# Fitting a nanobody to a winged helix-turn-helix regulator

How can a binder satisfy charged and greasy side chains that lie close together? The site on this winged helix-turn-helix transcriptional regulator from Luteolibacter mixes an arginine-rich loop, helices bearing both charges, and hydrophobic residues. Burying a charge without a partner is costly, while nonpolar surfaces need a close fit.

All structures and binding effects here are computational predictions, not experimental measurements.

Target sequence: MSGTKTRLRAGLKEQGKALAGARKPLALGHPVRWALIREVAFHGPLPVKELAQRLGVDRPALSSHLPQLLECGIVAVFPDPGGDARRRCIGLSESATCHQNGHGLEVDFGELVVRFGEKGE

Starting nanobody: DVQLVESGGGLVQPGGSLRLSCAASGRSFSLLDFGWFRQAPGKEREFVVAITATGLTLDAVSLEGRFTISRDNAKNTVYLQINSLRPEDTAVYYCASSWVLDLDELRDPRGYDYWGQGTLVTVSS

Modelled complex:
């Protein structure tokens, strides 16, 4: 294994793996995306229009952030829990688990755990 | 950002068929919802058909099932098959897309974030 060429190829594969593993933390690195994740963690799946209203952003601005969250599997699309077949909701991926504790709400995405502080708002 | 380019328009005879294509570029084609709209001269843009990311389709009842949407995720392309063409189908046809639309939003052009520039279909008598 030559250090330079093999390392470059292994590094690209491992960087690809490492970069893929970092996609969830990077997806959290925007105020709108952070706030969206917090809302659905606390309230369950919500329609995009309602999320936009809660976050104080317009629908297109919110929509522009959805690819980052959907592609990495932080959120998913769900049917409306209230049974309205015309509505689609955004919620946490089914692989995420939530734990409420004295420090707030913890969401475990597998490769990372996010703690949203106890809501004083 | 998503960019959409329609193609396949042209002059056709009544009763004929035509297949329009919408090539999509940008990220995550398989997560997008798509719609076809049309605008005849002097008229408002009207809904034709739509397809969700999961393959669910919706069409305008007034078009009597003559318009069929399909998608090919491997080619990043959406198609509109138009059968039994009539002179009143003469219009500019537009491909539109957005990430997550409610089913009611699929019919509303205001729900779509991305638009192509259109392709002209002319049906002559």
């Amino acid at each position: 294994m030559s250090g330079t060429k093999t390392r470059l190829r292994a590094g690209l594969k491992e960087q690809g793996k490492a970069l893929a593993g970092a996609r969830k933390p990077l997806a959290l690195g925007h105020p709108v995306r952070w706030a969206l994740i917090r809302e659905v963690a606390f309230h369950g799946p919500l329609p995009v229009k309602e999320l936009a209203q809660r976050l104080g952003v317009d629908r297109p601005a919110l929509s522009s952030h959805l690819p980052q969250l959907l592609e990495c599997g932080i959120v998913a699309v769900f049917p409306d829990p209230g049974g309205d077949a015309r509505r689609r909701c955004i919620g946490l991926s089914e692989s995420a688990t939530c734990h409420q504790n004295g420090h707030g709400l913890e969401v475990d995405f597998g490769e990372l755990v996010v703690r949203f502080g106890e809501k004083g708002e | 950002d998503v960019q959409l380019v329609e193609s396949g328009g042209g002059l056709v005879q009544p009763g004929g068929s035509l297949r329009l294509s919408c090539a999509a570029s940008g990220r995550s084609f398989s997560l997008l919802d798509f719609g076809w709209f049309r605008q005849a001269p002097g008229k408002e843009r009207e809904f034709v058909v739509a397809i969700t990311a999961t393959g669910l389709t919706l069409d305008a009842v007034s078009l009597e099932g003559r318009f069929t949407i399909s998608r090919d995720n491997a080619k990043n392309t959406v198609y509109l098959q138009i059968n039994s063409l009539r002179p009143e189908d003469t219009a500019v046809y537009y491909c539109a897309s957005s990430w997550v639309l409610d089913l009611d939003e699929l019919r509303d052009p205001r729900g779509y974030d991305y638009w192509g520039q259109g392709t002209l279909v002319t049906v002559s008598s």

Numbering is sequential along each chain, not by an antibody scheme. Edits are always in the binder, and the parent sequence is the best design so far.

## 1. Positions 27, 31 and 100

The first design combines Arg27→His, Leu31→Asn and Val100→Trp. In CDR1, Arg27 forms a salt bridge with target Glu71, which Leu31 only grazes. In CDR3, Val100 packs against target Val48, Val77 and Ile90.

After these edits, the binder is predicted to hold the target more loosely than the parent does. No reliable pose emerges. Histidine probably weakens the charge pair, and tryptophan may overfill the hydrophobic patch.

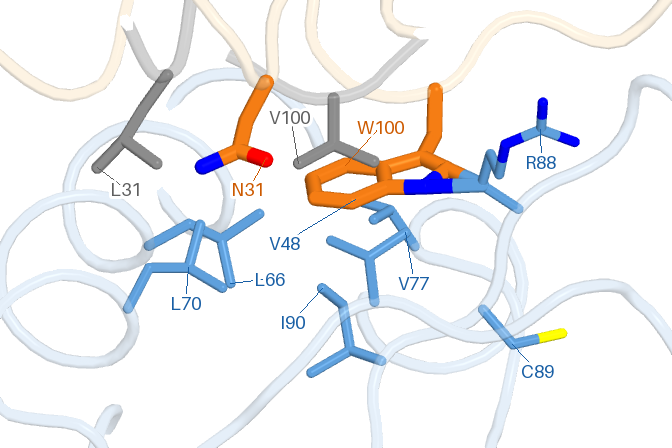
Val100→Trp and Leu31→Asn near target Val48, Leu70, Val77 and Ile90, with old side chains gray, new ones orange and target residues blue. Only one of the repeated predictions is pictured each time, with dashes for its possible hydrogen bonds; the description keeps to bonds found in a majority of the models.

## 2. Positions 27, 52, 99 and 102

Next come Arg27→Glu, Thr52→Ala, Trp99→Phe and Asp102→Leu. Arg27 pairs with target Glu71, Trp99 covers target Ser63, Leu66 and Pro67, and Thr52 and Asp102 border target Arg88.

Think of this set as a predicted downgrade to binding. The pose is uncertain, but placing a negative charge beside target Glu71 is a plausible liability.

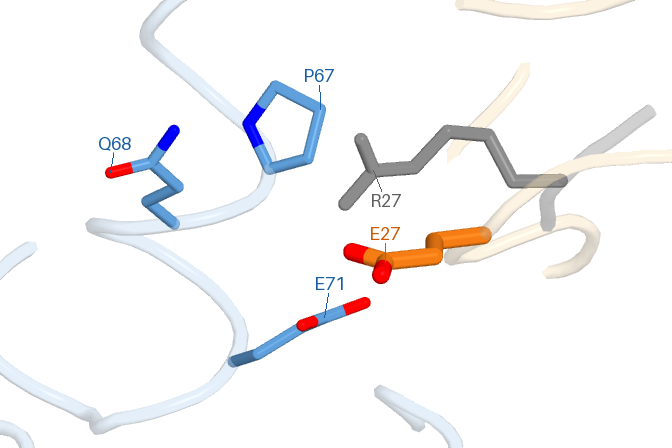
Arg27→Glu beside target Pro67, Gln68 and Glu71.

## 3. Positions 33, 101 and 113

This design makes Asp33→Glu, Leu101→Tyr and Asp113→Ser. Target Arg88 has a salt bridge to Asp33 and a hydrogen bond to the Leu101 backbone. Asp113 hydrogen-bonds to target Ser63.

The substitutions reduce predicted affinity, and the binder has no dependable placement. Glutamate keeps the charge, but its extra length may misalign the salt bridge.

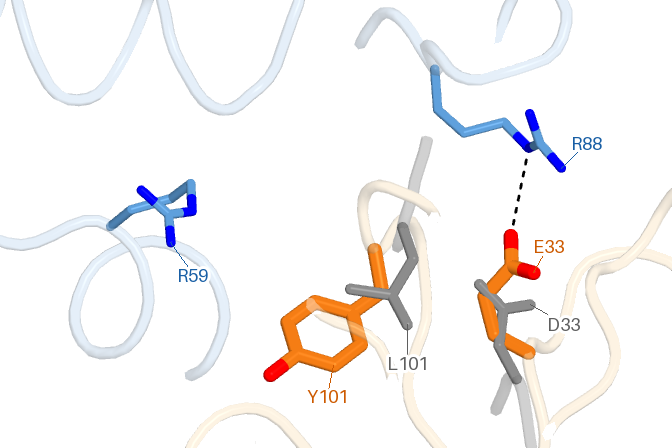
Leu101→Tyr and Asp33→Glu near target Arg59 and Arg88.

## 4. Positions 99 and 101

Here the edits are Trp99→Tyr and Leu101→Ile. Trp99 lies across target Ser63, Leu66 and Pro67, while Leu101 bonds to target Arg88 through its backbone.

Against the target, this form is predicted to perform better than the parent, and it becomes the new parent sequence. Tyr99 packs on target Pro67, and Ile101 keeps the backbone bond. Binder Leu31 gains packing on target Leu70, and binder Leu103 on target Arg88. Binder Asp102 loses its packing on target Arg87, and binder Asp113 its bond to target Ser63. The smaller ring may let the loops resettle, though neither edit is tested alone.

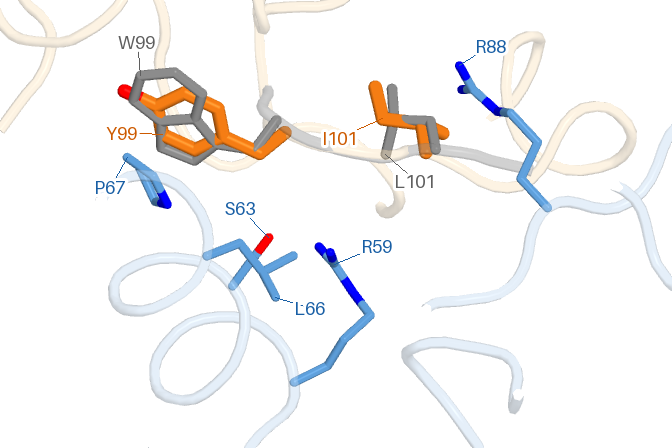
Trp99→Tyr and Leu101→Ile near target Ser63, Leu66, Pro67 and Arg88.

## 5. Positions 100 and 105

Val100→Leu and Glu105→Ala alter CDR3. Val100 now nestles among target Val48, Leu66, Val77 and Ile90, and Glu105 forms a salt bridge with target Lys49.

With these edits, the binder's modelled grip is far worse, and its orientation is unresolved. Alanine cannot pair with lysine, and leucine may fit poorly despite being hydrophobic.

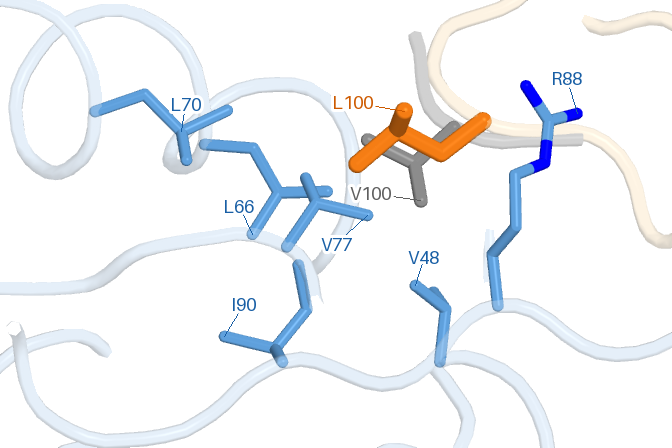
Val100→Leu among target Val48, Leu66, Val77 and Ile90.

## 6. Positions 27, 105 and 112

This design carries Arg27→Val, Glu105→Gln and Tyr112→Gln. Arg27 and Glu105 pair with target Glu71 and Lys49, respectively, and Tyr112 brushes target Arg59.

The binder is expected to hold on much more loosely than the parent does, with no trustworthy pose. Neutralizing both charged partners is the likely cost.

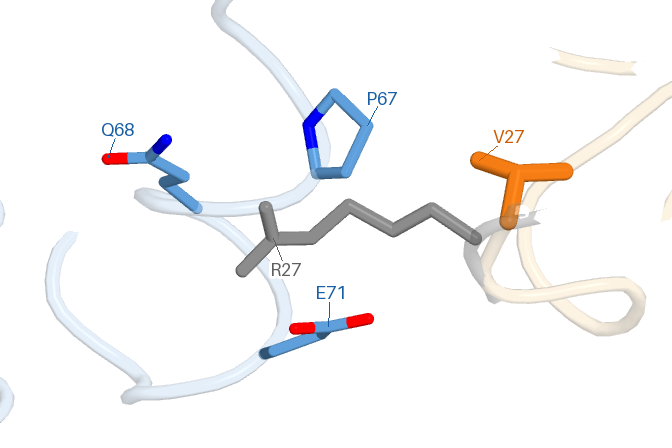
Arg27→Val, laid onto the parent's pose beside target Pro67, Gln68 and Glu71.

## 7. Positions 27, 28, 98 and 100

The edits are Arg27→Ser, Ser28→Asp, Ser98→Thr and Val100→Pro. Arg27 and Ser28 both bond to target Glu71, Ser98 skims target Arg59 and Ser63, and Val100 occupies the hydrophobic patch.

Think of these as a large predicted downgrade. The complex is poorly defined. Aspartate may repel target Glu71 just as the arginine is lost, and proline could distort CDR3.

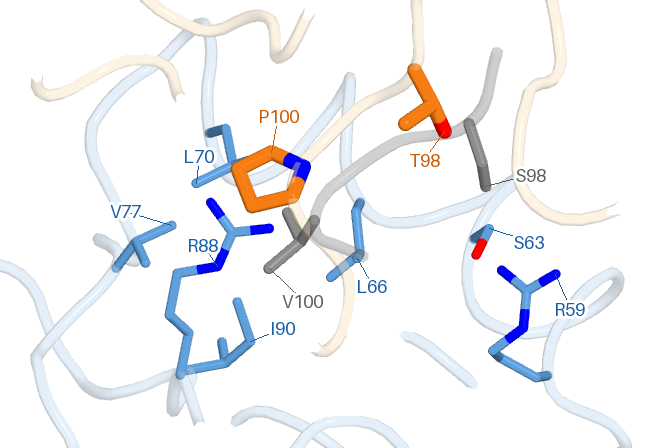
Val100→Pro and Ser98→Thr near target Arg59, Ser63, Val77 and Ile90.

## 8. Positions 28, 33 and 105

Ser28→Arg, Asp33→Trp and Glu105→Thr replace residues that bond to target Glu71, Arg88 and Lys49, respectively.

These substitutions sharply reduce computed affinity and leave the pose in doubt. Removing acids that face basic residues probably hurts, and arginine may be too bulky at 28, however suitable its charge.

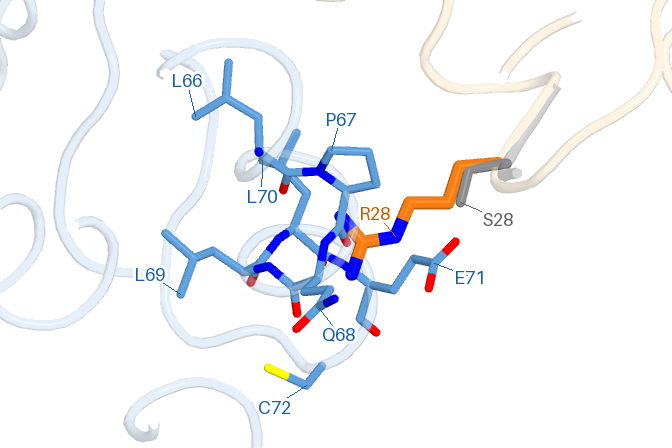
Ser28→Arg, laid onto the parent's pose near target Pro67, Leu70 and Glu71.

## 9. Positions 33, 101, 102 and 113

This design joins Asp33→Leu, Ile101→His, Asp102→Glu and Asp113→Ser. The aspartates pair with target Arg88, Arg87 and Arg59, respectively, and the Ile101 backbone bonds to target Arg88.

This form is predicted to perform far worse than the parent. No convincing arrangement appears, perhaps because leucine and serine leave target arginines without their counter-charges.

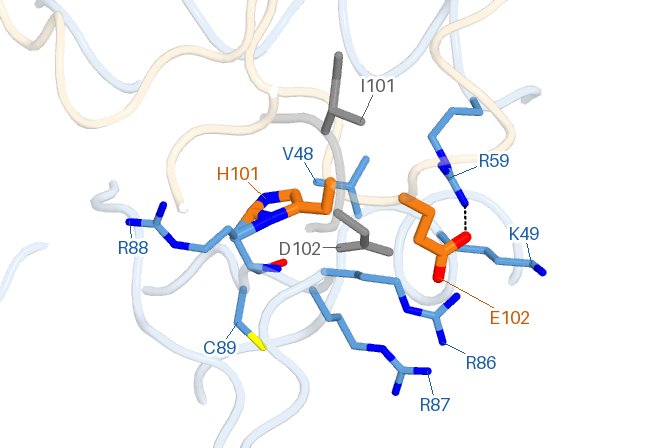
Asp102→Glu and Ile101→His near target Arg59, Arg87 and Arg88.

## 10. Positions 28, 31, 58 and 101

Now come Ser28→Gly, Leu31→Phe, Leu58→Phe and Ile101→Gly. Ser28 hydrogen-bonds to target Glu71, Leu31 packs on target Leu70, and the Ile101 backbone bonds to target Arg88. Leu58, in CDR2, makes no lasting contact.

With these edits, the binder's predicted grip is far better, and all four are carried forward. Gly28 and Gly101 bond to target Glu71 and Arg88 through their backbones, which requires no side chain. Phe31 covers target Leu70 and Glu71, Phe58 remains uninvolved, and binder Val100 loses contact with target Leu66. Broader aromatic packing and more pliable loops may explain the gain, but their shares cannot be separated.

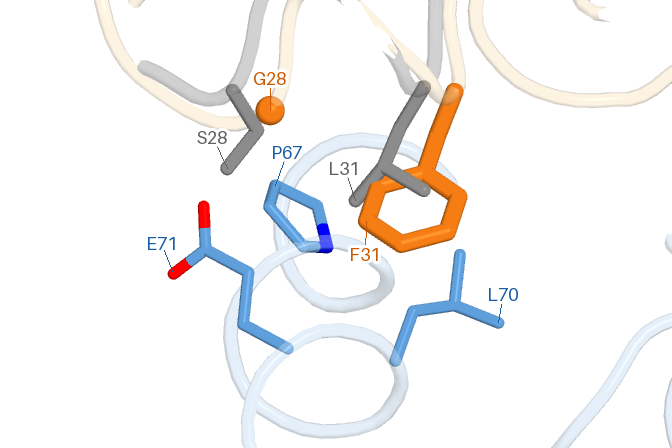
Leu31→Phe and Ser28→Gly near target Pro67, Leu70 and Glu71.

## 11. Positions 27, 33, 102 and 105

The edits are Arg27→Asn, Asp33→Glu, Asp102→Trp and Glu105→Trp. Arg27, Asp33 and Glu105 pair with target Glu71, Arg88 and Lys49, respectively. In this parent, Asp102 only skirts the target's arginine loop.

The binder is modelled as holding on far more loosely, without a settled pose. Lost charge pairs and crowding by the tryptophans could both contribute.

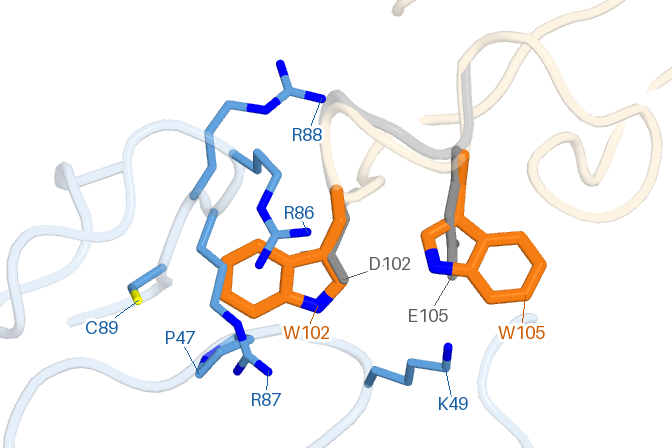
Asp102→Trp and Glu105→Trp, laid onto the parent's pose near target Lys49, Arg86, Arg87 and Arg88.

## 12. Positions 31, 52, 99 and 105

This design makes Phe31→Ile, Thr52→Ile, Tyr99→Arg and Glu105→Val. Phe31 and Tyr99 rest on the target helix around Leu70 and Pro67. Thr52 grazes target Arg88, and Glu105 pairs with target Lys49.

Think of this combination as a steep downgrade in predicted binding. Its placement is unclear, but it gives up aromatic surfaces and an acid, which probably weakens both packing and charge matching.

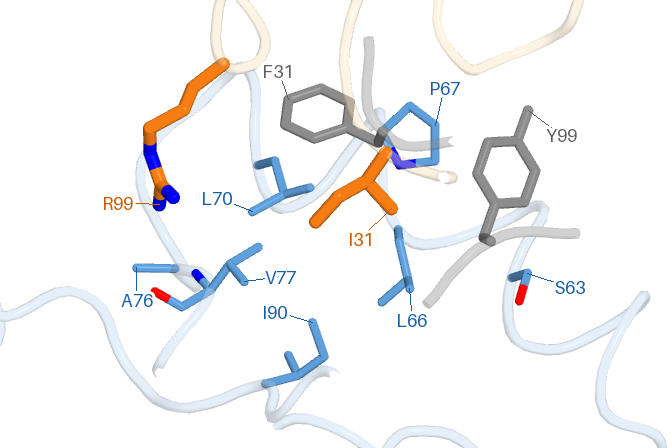
Phe31→Ile and Tyr99→Arg near target Ser63, Pro67 and Leu70.

## 13. Positions 30, 52 and 103

Here the edits are Ser30→Arg, Thr52→Ser and Leu103→Tyr. Ser30 has no regular partner, and Thr52 grazes target Arg88. Leu103 packs on target Arg86 and Arg88 and shares a backbone hydrogen bond with the former.

The substitutions enhance predicted affinity, making this the parent sequence. Tyr103 keeps the leucine's contacts, Ser52 stays marginal, and Arg30 lightly touches target Glu71. Binder Val100 regains target Leu66. Aromatic rings stack well against arginine, and Arg30 may add attraction, but the contacts single out no cause.

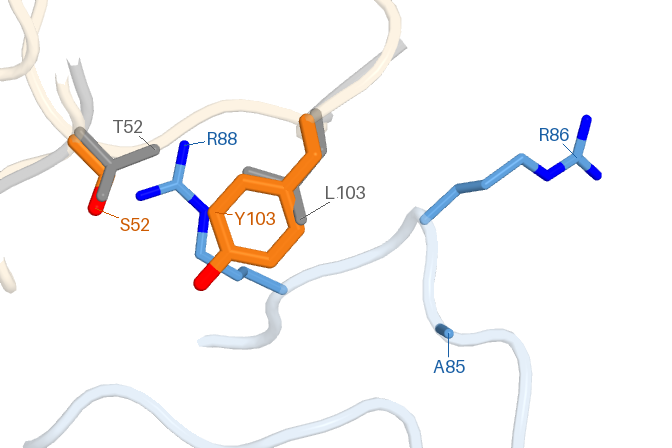
Leu103→Tyr and Thr52→Ser near target Ala85, Arg86 and Arg88.

## 14. Positions 31, 99, 101 and 103

This design combines Phe31→Val, Tyr99→Phe, Gly101→Leu and Tyr103→Leu. Phe31 and Tyr99 pack on target Leu70 and Pro67, while Gly101 and Tyr103 engage the target's arginine loop.

This form performs far worse than the parent in the prediction, and its binding mode is undetermined. Both leucines were in the starting design, so they can be accommodated, but shedding the rings at 31 and 103 may cost packing.

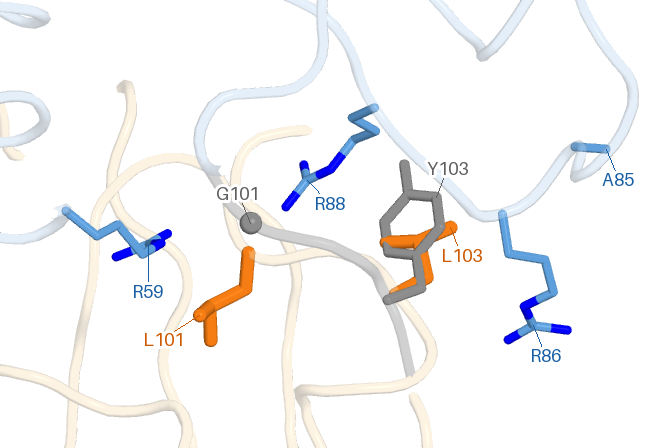
Tyr103→Leu and Gly101→Leu near target Arg59, Arg86 and Arg88.

## 15. Positions 33, 99, 102 and 105

The edits are Asp33→Ser, Tyr99→Lys, Asp102→Gln and Glu105→Asp. The acids pair with target Arg88, Arg87 and Lys49, respectively, and Tyr99 rests on target Pro67.

With these edits, the expected grip is much worse, and no credible pose is found. Removing acids while adding lysine probably suits this basic surface poorly.

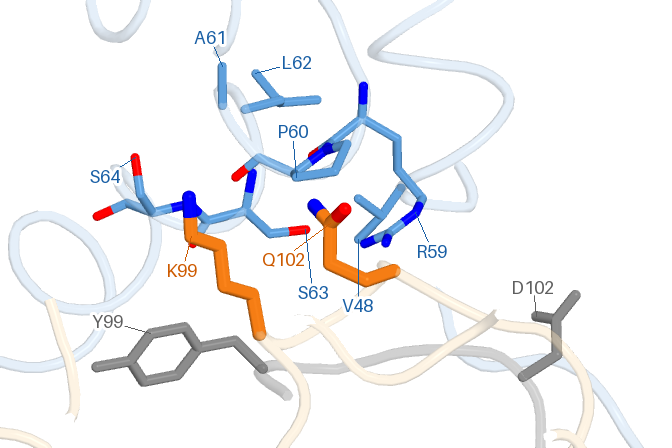
Asp102→Gln and Tyr99→Lys, laid onto the parent's pose near target Val48, Arg59 and Ser63.

## 16. Positions 31, 100, 102 and 104

This design carries Phe31→Gln, Val100→Arg, Asp102→Glu and Asp104→Gly. Phe31 covers target Leu70, Val100 fills the hydrophobic patch, and the aspartates pair with target Arg87 and Arg86.

The binder is predicted to hold on far more loosely than the parent does. Its position is unreliable, but burying arginine among hydrophobic residues is likely costly, as is deleting the acid at 104.

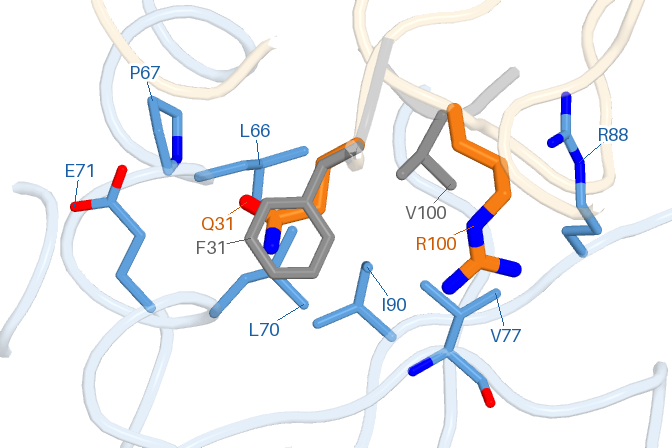
Val100→Arg and Phe31→Gln, laid onto the parent's pose near target Leu66, Leu70, Val77 and Ile90.

## 17. Positions 31, 33 and 114

Here the edits are Phe31→Leu, Asp33→Tyr and Tyr114→His. Phe31 packs on target Leu70 and Glu71, Asp33 pairs with target Arg88, and Tyr114 brushes target Ser64.

Think of these as a major predicted downgrade, with no well-defined complex. Leucine served at 31 in earlier parents, so the lost salt bridge is the stronger suspect.

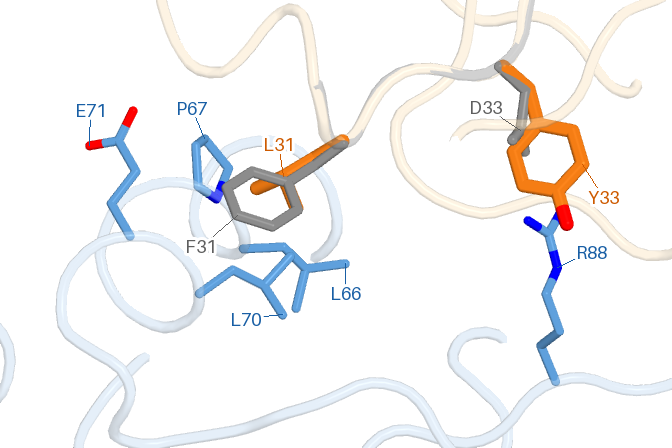
Phe31→Leu and Asp33→Tyr, laid onto the parent's pose near target Leu70, Glu71 and Arg88.

## What this target wants

Design 13 is the best overall, with a confidently modelled interface and far better predicted binding than the start. It carries Ser28→Gly, Ser30→Arg, Leu31→Phe, Thr52→Ser, Leu58→Phe, Trp99→Tyr, Leu101→Gly (by way of isoleucine) and Leu103→Tyr.

Final sequence: DVQLVESGGGLVQPGGSLRLSCAASGRGFRFLDFGWFRQAPGKEREFVVAISATGLTFDAVSLEGRFTISRDNAKNTVYLQINSLRPEDTAVYYCASSYVGDYDELRDPRGYDYWGQGTLVTVSS

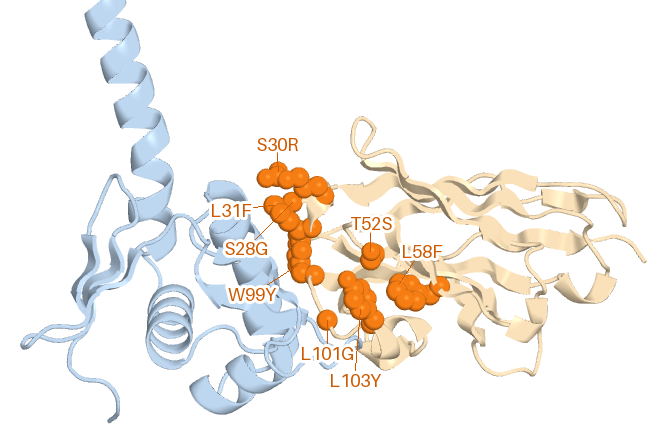
The final complex, with the target pale blue, the binder pale orange and side chains that differ from the start as orange spheres.

Because edits always come in groups, preferences at single positions are inferences. The predictions favor matched charges: binder Asp33, Asp102, Asp104, Glu105 and Asp113 face target Arg88, Arg87, Arg86, Lys49 and Arg59, respectively, while binder Arg27 meets target Glu71.

They also favor a compact valine at 100, set among target Val48, Leu66, Val77 and Ile90. Aromatic rings frame it: binder Phe31 on target Leu70, binder Tyr99 on target Pro67, and binder Tyr103 on target Arg86 and Arg88. Glycine suits binder positions 28 and 101, where the backbone supplies the hydrogen bonds.

The predictions argue against neutralizing or reversing the paired charges, and even designs that resize those acids fare poorly. Avoid bulk, charge or proline at 100, basic residues at 99, and polar replacements at 31.